# Shaping a nanobody against an ATP-cone domain

The target is the ATP-cone domain of 2-phosphoglycerate kinase from Methanopyrus kandleri.

Target sequence: RRIRVKSRHYEMPFSRGVLARSLTAIGVEPHKAYEIALKIKEELQDEGIEEISTDELADIIRTKLEEIDETLAERYELWRRIKKREE

Starting nanobody: QVQLQESGGGLVQPGGSLRLSCAASGFTISSGAYYWVRQAPEKGLEWVSTILTRLGIVYYKDSVKGRFTVSRDNAKNTLYLQMNSLKPEDAAQYYCAKADRVRIVGGIATAELDYRGQGTQVTVSS

The two are predicted to dock like this:
């Protein structure tokens, strides 16, 4: 089952690789980043989500990172704001 | 047999409170997307809230934010809708529903409802 990620300007499939890359950009070790991305994908699938906006997905990711390490969640939020500015 | 049963409706005055229950049987509510929707006479179904029970995240219709709270008790396999500061426009038949094909855009959760209960009536006297 595919999950679509939608912004105001694009729609693309959810990618564990894209998410894992974002996590490595904020300092998560690559193997751990893939584990986190897989877990998030599985949780979204367990909820029956087939489409989610980028902002709402980012909120979910931040929430999951808080469960692991509050500092990671803060770094992710900052990275997300910088990336959103570049759009 | 998969079933949802709503209860807790009644008559309240404006500004009053009610707590609705949604008891599930035949499946566990520990994961999934669950909706509270409502229907007033001669109106279509109106979305009120969605809880993603695995993720622990709740989305609310703007007009009920700050007044309504969704919670759950996994041991009782039951969802709750606490409704405070009730207004005449909140009067409706309230349903809980299990959903699939969930779409979350702009803080709004839409979905195809797999099944729902028979509903419970909330009446707000003016």
């Amino acid at each position: 089952r595919r999950i679509r990620v939608k912004s105001r300007h694009y729609e693309m499939p959810f990618s564990r690789g894209v998410l894992a890359r974002s996590l490595t950009a904020i300092g998560v070790e690559p193997h751990k980043a893939y584990e986190i991305a897989l877990k998030i994908k599985e949780e979204l699938q367990d909820e029956g989500i087939e489409e989610i906006s980028t902002d709402e997905l980012a909120d979910i990711i931040r929430t999951k990172l808080e469960e692991i390490d509050e500092t990671l969640a803060e770094r992710y939020e900052l990275w997300r704001r910088i990336k959103k500015r570049e759009e | 047999q998969v079933q949802l049963q709503e209860s807790g409706g009644g008559l309240v005055q404006p500004g009053g409170s009610l707590r609705l229950s949604c008891a599930a049987s035949g499946f566990t509510i520990s994961s999934g997307a669950y909706y509270w929707v409502r229907q007033a006479p001669e109106k279509g179904l109106e979305w009120v809230s969605t809880i993603l029970t695995r993720l622990g995240i709740v989305y609310y219709k703007d007009s009920v934010k700050g007044r309504f709270t969704v919670s759950r008790d996994n041991a009782k396999n039951t969802l709750y809708l606490q409704m405070n500061s009730l207004k005449p426009e909140d009067a409706a038949q309230y349903y809980c529903a299990k959903a699939d094909r969930v779409r979350i855009v702009g803080g709004i959760a839409t979905a195809e409802l797999d099944y729902r209960g028979q509903g419970t009536q909330v009446t707000v006297s003016s």

The site is rich in acidic residues. It includes target E43, D46, E47, E56 and I60 in helices, a loop from G48 to E50, and strand residues E51 and I52. Numbering is sequential along each chain, not by an antibody scheme.

All structures and outcomes here are computed predictions, not laboratory measurements. Each variant is compared with the parent sequence, the best design so far, and all mutations are in the binder.

## 1. L55->K/R103->K

What do lysines do at these CDR2 and CDR3 positions?

Prediction: The variant ranks far lower. In the parent sequence, L55 rests against target E43, E47 and I60, and R103 forms a salt bridge with target E50. The variant cannot be placed reliably, and neither mutation can be singled out.

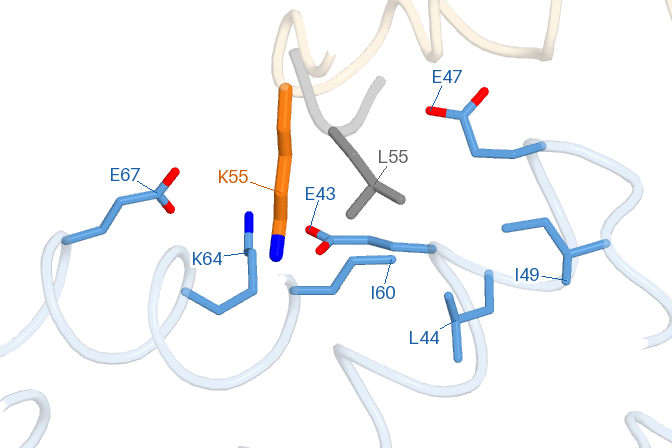
L55->K overlaid on the parent pose near target E43, E47 and I60, with the old side chain gray, the new orange and target residues blue. Dashes in these pictures mark polar contacts in a single prediction; the text counts only contacts that most of the models share.

## 2. R103->Q

What if position 103 stays polar but becomes neutral?

Prediction: R103->Q is a large predicted loss. Arginine lies against target E50 and E51, while glutamine yields no dependable pose. Attraction to E50 probably outweighs repulsion from nearby target R4.

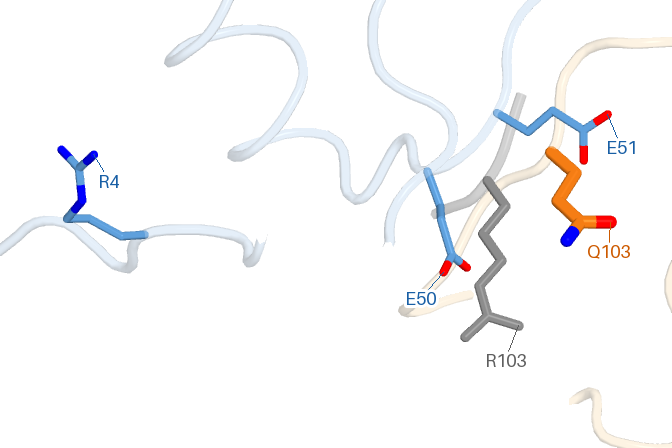
R103->Q beside target R4, E50 and E51.

## 3. Y59->R/V102->K

How does this acidic site receive extra positive charges?

Prediction: Predicted affinity decreases sharply. Binder Y59 only grazes the target, but V102 hydrogen-bonds backbone to backbone with target G48, E50 and E51 and nestles against G48 and I49. Lysine may fit poorly there, though paired mutations and an uncertain pose leave the cause open.

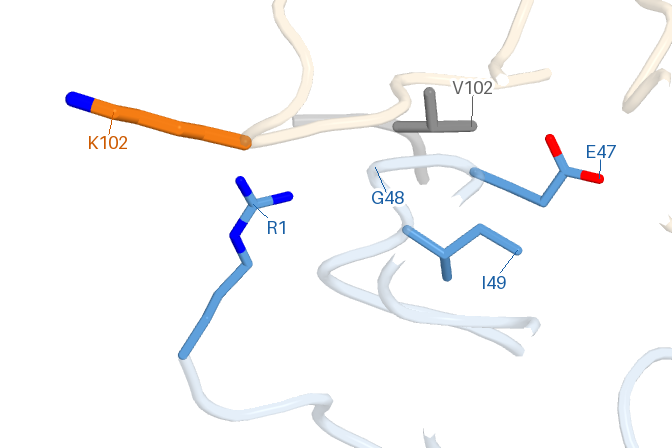
V102->K overlaid on the parent pose near target E47, G48 and I49.

## 4. A33->D

What does an acid do in CDR1?

Prediction: A33->D is expected to hurt badly. Alanine lightly brushes target E47, and aspartate leaves the binding geometry unresolved. Repulsion between carboxylates or simple crowding could be responsible.

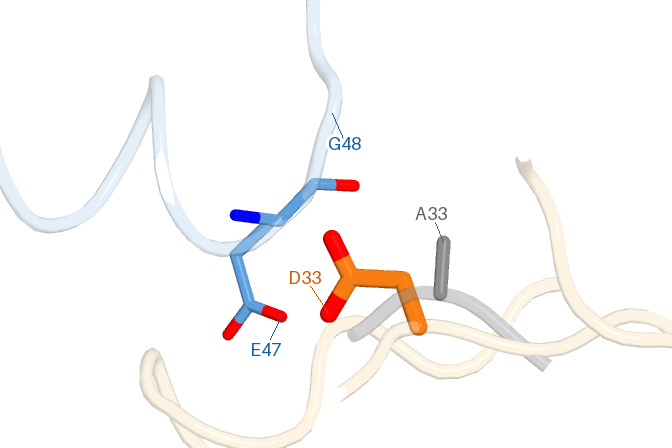
A33->D overlaid on the parent pose near target E47 and G48.

## 5. R103->G

What happens with no side chain at 103?

Prediction: R103->G ranks lower, with no trustworthy pose. Like glutamine, glycine cannot form the salt bridge to target E50. The contacts do not explain why it costs less.

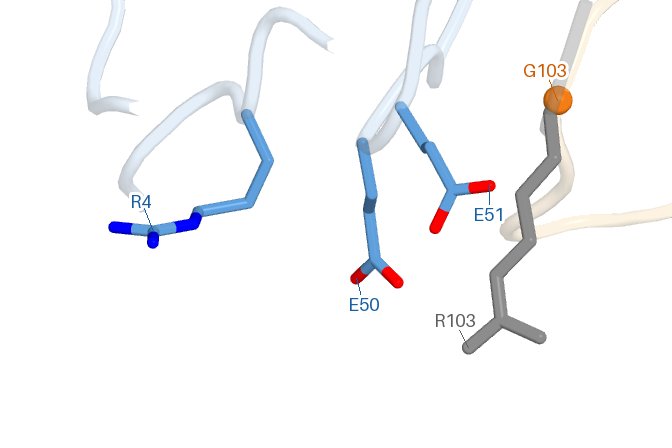
R103->G beside target R4, E50 and E51.

## 6. A33->L/G106->E

What if two small residues grow?

Prediction: The pair is predicted to impair binding severely, and no clear placement emerges. Binder A33 skims target E47, as G106 does target S53 and E56. Leucine might crowd E47, or glutamate might repel E56.

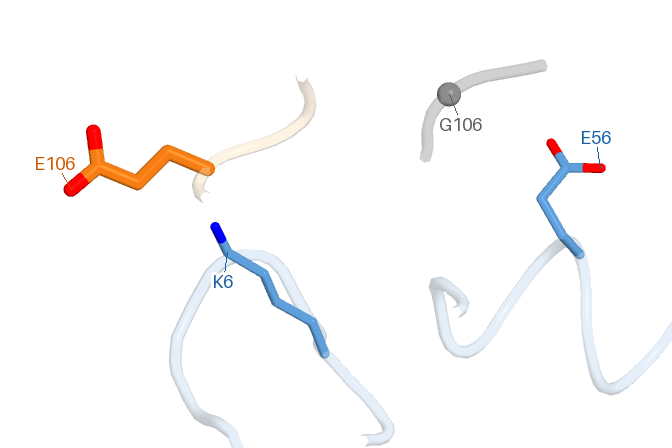
G106->E overlaid on the parent pose near target K6 and E56.

## 7. G32->S/G106->R

How do serine and arginine compare with these glycines?

Prediction: The ranking is about unchanged, and the parent sequence stays. The backbone hydrogen bond from binder G32 to target E47 gives way to faint contact with D46 and E47. Binder R106 only brushes target R8, S53 and E56. The mutations may be neutral or may cancel.

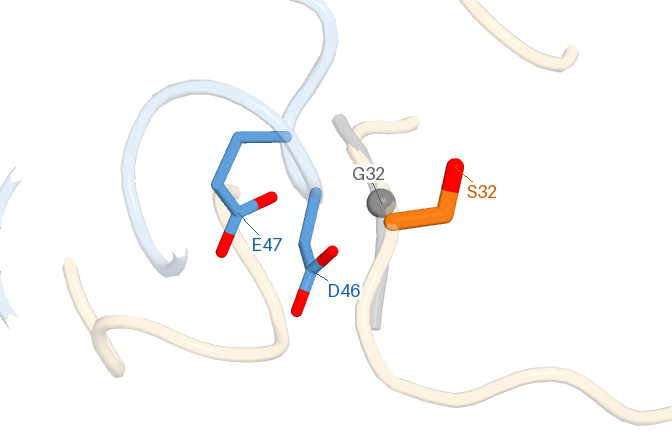
G32->S beside target D46 and E47.

## 8. R54->Y/R101->H

What follows when rings replace two arginines?

Prediction: A large predicted loss follows, without a reliable pose. Binder R54 lies against target E43 and E47, and R101 makes a salt bridge with target E50. Removing positive charge plausibly matters at either position.

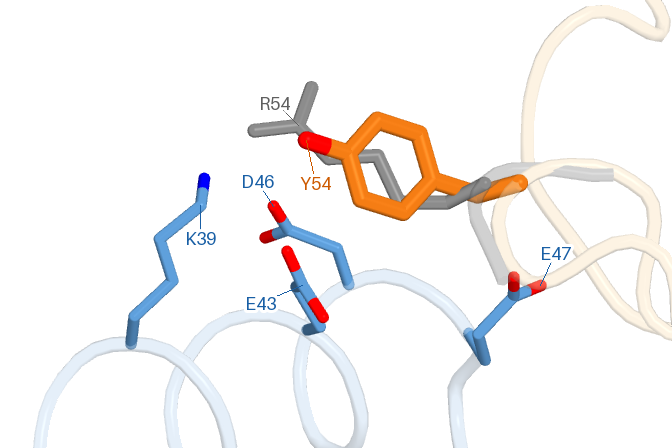
R54->Y beside target E43, D46 and E47.

## 9. Y59->H

How does a smaller ring fare at 59?

Prediction: With Y59->H, predicted affinity decreases. Tyrosine hardly reaches target E56 and I60, yet histidine leaves the complex uncertain. Such light contacts do not account for the result.

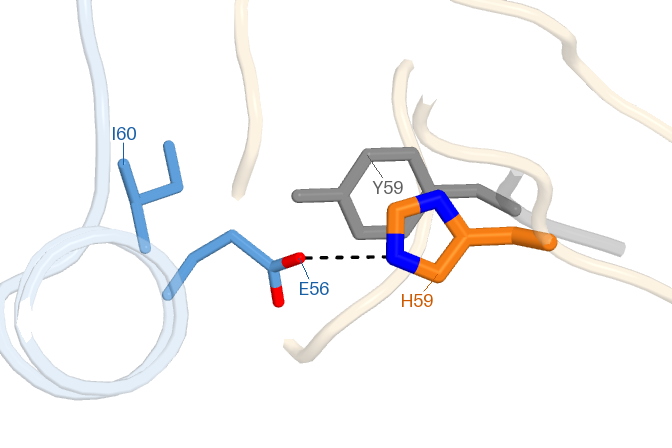
Y59->H beside target E56 and I60.

## 10. V105->L

What does one more carbon do at 105?

Prediction: V105->L is predicted to improve binding and joins the parent sequence. Valine merely skims target E51 and S53, whereas leucine packs against K6, E51, I52 and S53, so its longer reach probably fills available space. Elsewhere, binder Y59 gains a hydrogen bond to target E56, while binder R101 and V102 give up backbone bonds to target G48 and E51, respectively.

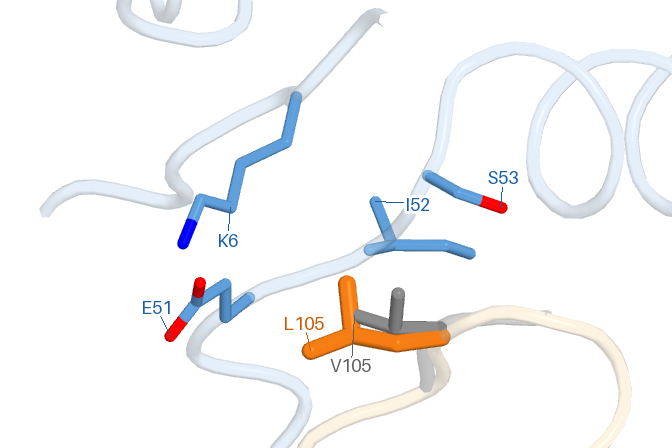
V105->L beside target K6, E51, I52 and S53.

## 11. L55->K/V102->I

What about lysine at 55 with isoleucine at 102?

Prediction: This variant ranks far lower and has no settled pose. It puts charge where binder L55 meets hydrophobic target I60, and bulk where V102 meets target I49. Both variants containing L55->K fare poorly, but neither isolates it.

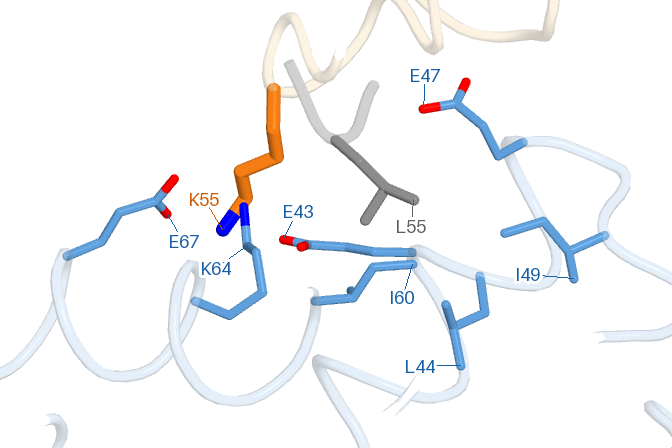
L55->K overlaid on the parent pose near target E43, E47 and I60.

## 12. T110->D

Does an acid later in CDR3 matter?

Prediction: T110->D leaves predicted affinity about the same and is not kept. Neither residue touches the target consistently. Some contacts elsewhere disappear, including a salt bridge from binder R54 to target E43, without evident cost.

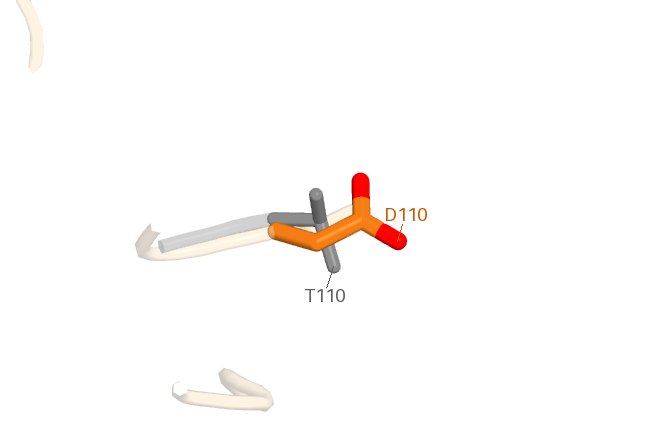
T110->D, with no target residue close enough to draw.

## 13. R54->Y

What does tyrosine at 54 do alone?

Prediction: R54->Y is expected to hurt greatly. In the current parent sequence, arginine forms salt bridges with target E43 and D46, despite nearby target K39. Tyrosine gives no credible placement, suggesting that this acidic helix favors a flexible, positive partner.

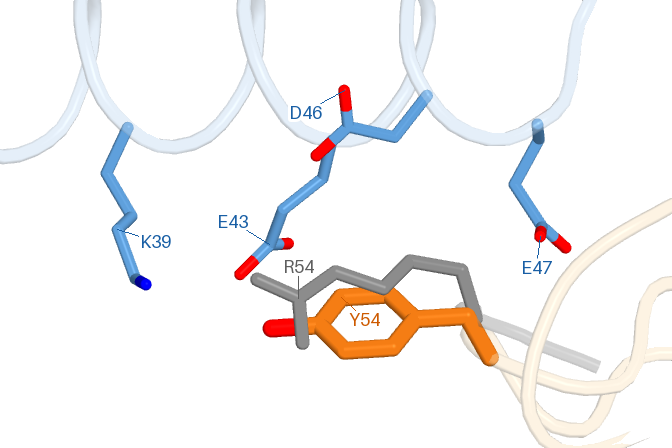
R54->Y beside target K39, E43, D46 and E47.

## 14. Y59->R

And arginine alone at 59?

Prediction: Y59->R ranks far lower. It trades a hydrogen bond to target E56 for a salt bridge with target D59, while binder R54 loses its bridge to target E43. That bridge also vanishes harmlessly in variant 12, so the contacts leave this drop unexplained.

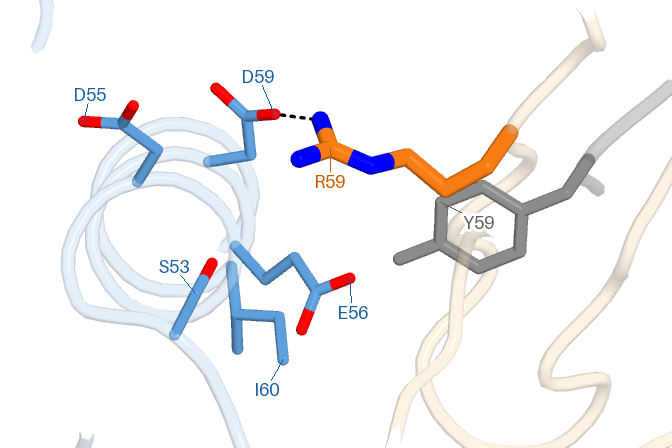
Y59->R beside target E56, D59 and I60.

## 15. L52->D/R54->W

How does CDR2 respond to aspartate and tryptophan?

Prediction: Predicted affinity decreases steeply, and the pose becomes doubtful. Binder L52 leans on target E47, which could repel aspartate, and tryptophan cannot reproduce the bridges from R54 to target E43 and D46. Either mutation could be responsible.

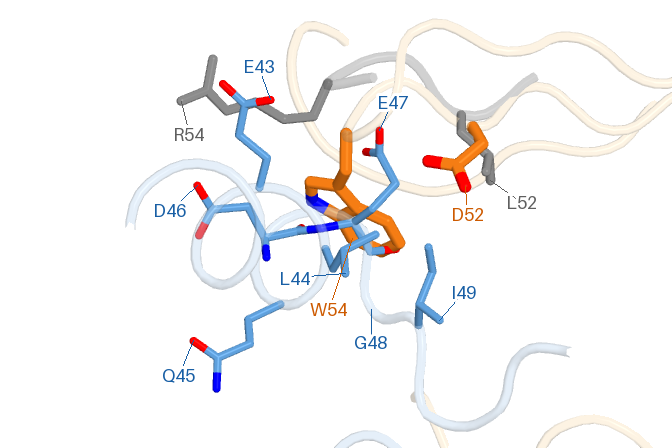
L52->D/R54->W overlaid on the parent pose near target E43, D46 and E47.

## 16. G106->K

What does lysine bring to 106?

Prediction: G106->K is a predicted gain and is carried forward. Like glycine, lysine only grazes target E56, but binder L105 now packs against that residue. Binder V102 recovers its contact with target G48 and backbone bond to E51, while Y59 loses its hydrogen bond to target E56. Charge attraction or a loop adjustment may contribute, although arginine here, paired with G32->S, shows no net gain.

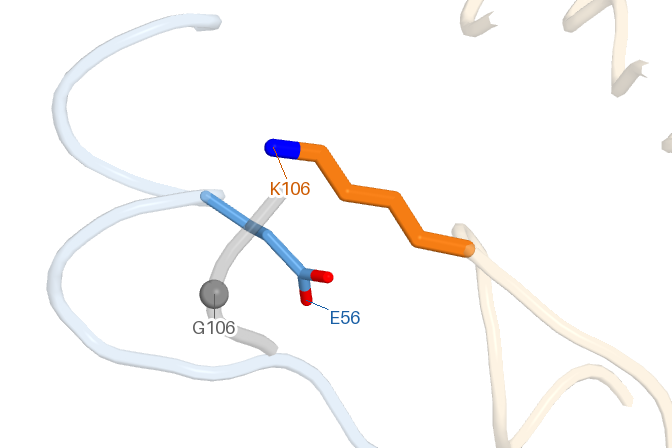
G106->K near target E56, with the old binder overlaid on the new pose.

## 17. T53->Y/T110->D

What if aspartate at 110 comes with tyrosine at 53?

Prediction: The pair ranks higher, and both mutations enter the parent sequence. The backbone hydrogen bond from binder T53 to target E47 becomes a glancing contact, and D110 has no steady partner. Variant 12 points toward tyrosine as the contributor, but its parent sequence differs, and the contacts do not explain the gain.

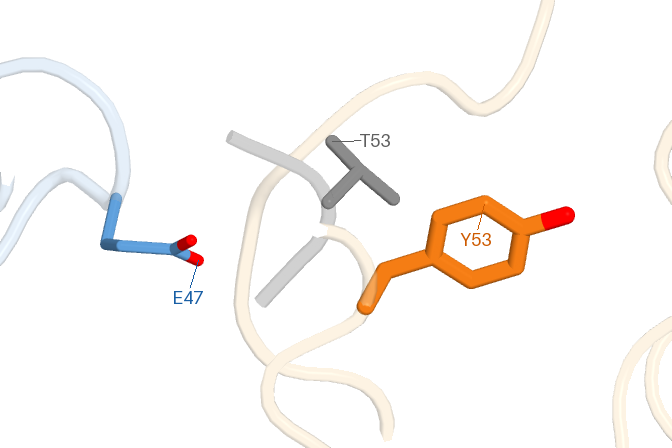
T53->Y beside target E47.

## 18. L52->F

How does an aromatic ring fare at 52?

Prediction: L52->F is predicted to impair binding. Leucine contacts target E47 and I60, while phenylalanine exchanges I60 for I49. Binder I57 and Y59 lose interactions with target D59, and R54 its bridge to target E43, suggesting that the ring shifts CDR2.

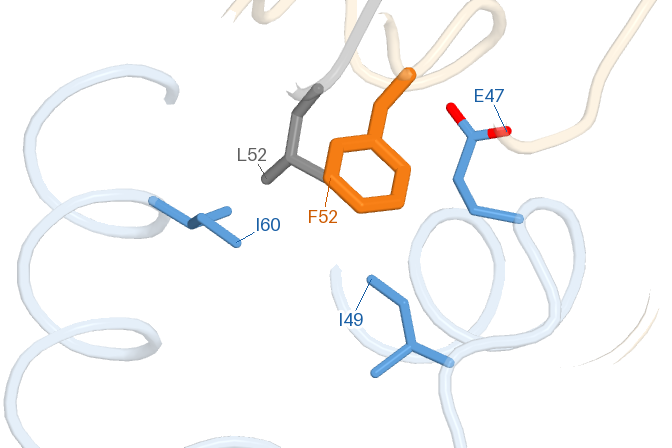
L52->F beside target E47, I49 and I60.

## 19. L105->F

What about the same exchange at 105?

Prediction: L105->F is a large predicted loss. Phenylalanine keeps leucine's contacts with target I52 and E56 and adds I49. New backbone bonds to target E47 appear elsewhere, but binder S31, R54 and I57 lose interactions with target D46, E43 and D59, respectively. The ring may be too bulky for the binder to sit as before.

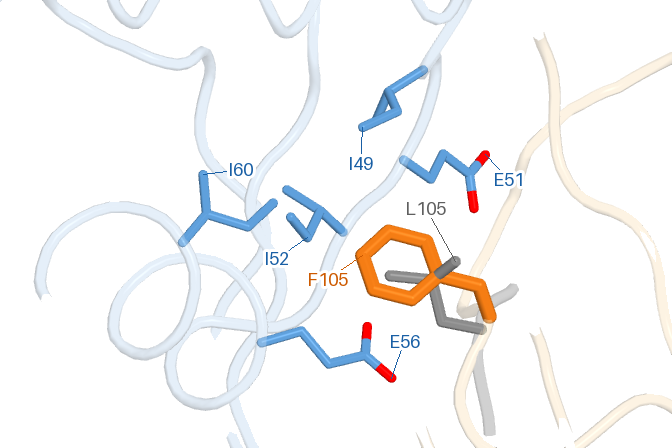
L105->F beside target I49, I52 and E56.

## What this target wants

The best design carries T53->Y/V105->L/G106->K/T110->D. It ranks far higher than the start, with a confidently predicted interface.

Final sequence: QVQLQESGGGLVQPGGSLRLSCAASGFTISSGAYYWVRQAPEKGLEWVSTILYRLGIVYYKDSVKGRFTVSRDNAKNTLYLQMNSLKPEDAAQYYCAKADRVRILKGIADAELDYRGQGTQVTVSS

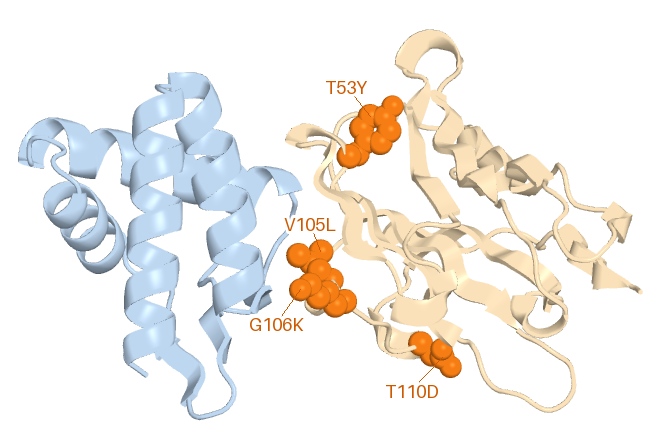
The final complex, with the target pale blue, the binder pale orange and side chains that differ from the start as orange spheres.

The predictions favor positive charge in particular places: binder R54 facing target E43 and D46, R101 and R103 facing target E50, and K106 beside target E56. They also favor medium-sized aliphatic side chains. Binder L52, L55 and I57 gather around target I60, and V102 rests on target I49 while its backbone pairs with the surrounding segment. At binder position 105, against target I52, leucine outranks both valine and phenylalanine.

The predictions disfavor neutral replacements for binder R54 or R103, aspartate at 33, and phenylalanine at 52 or 105. They also prefer tyrosine at 59 to histidine or arginine: even on this acidic surface, a new salt bridge can accompany a large predicted loss.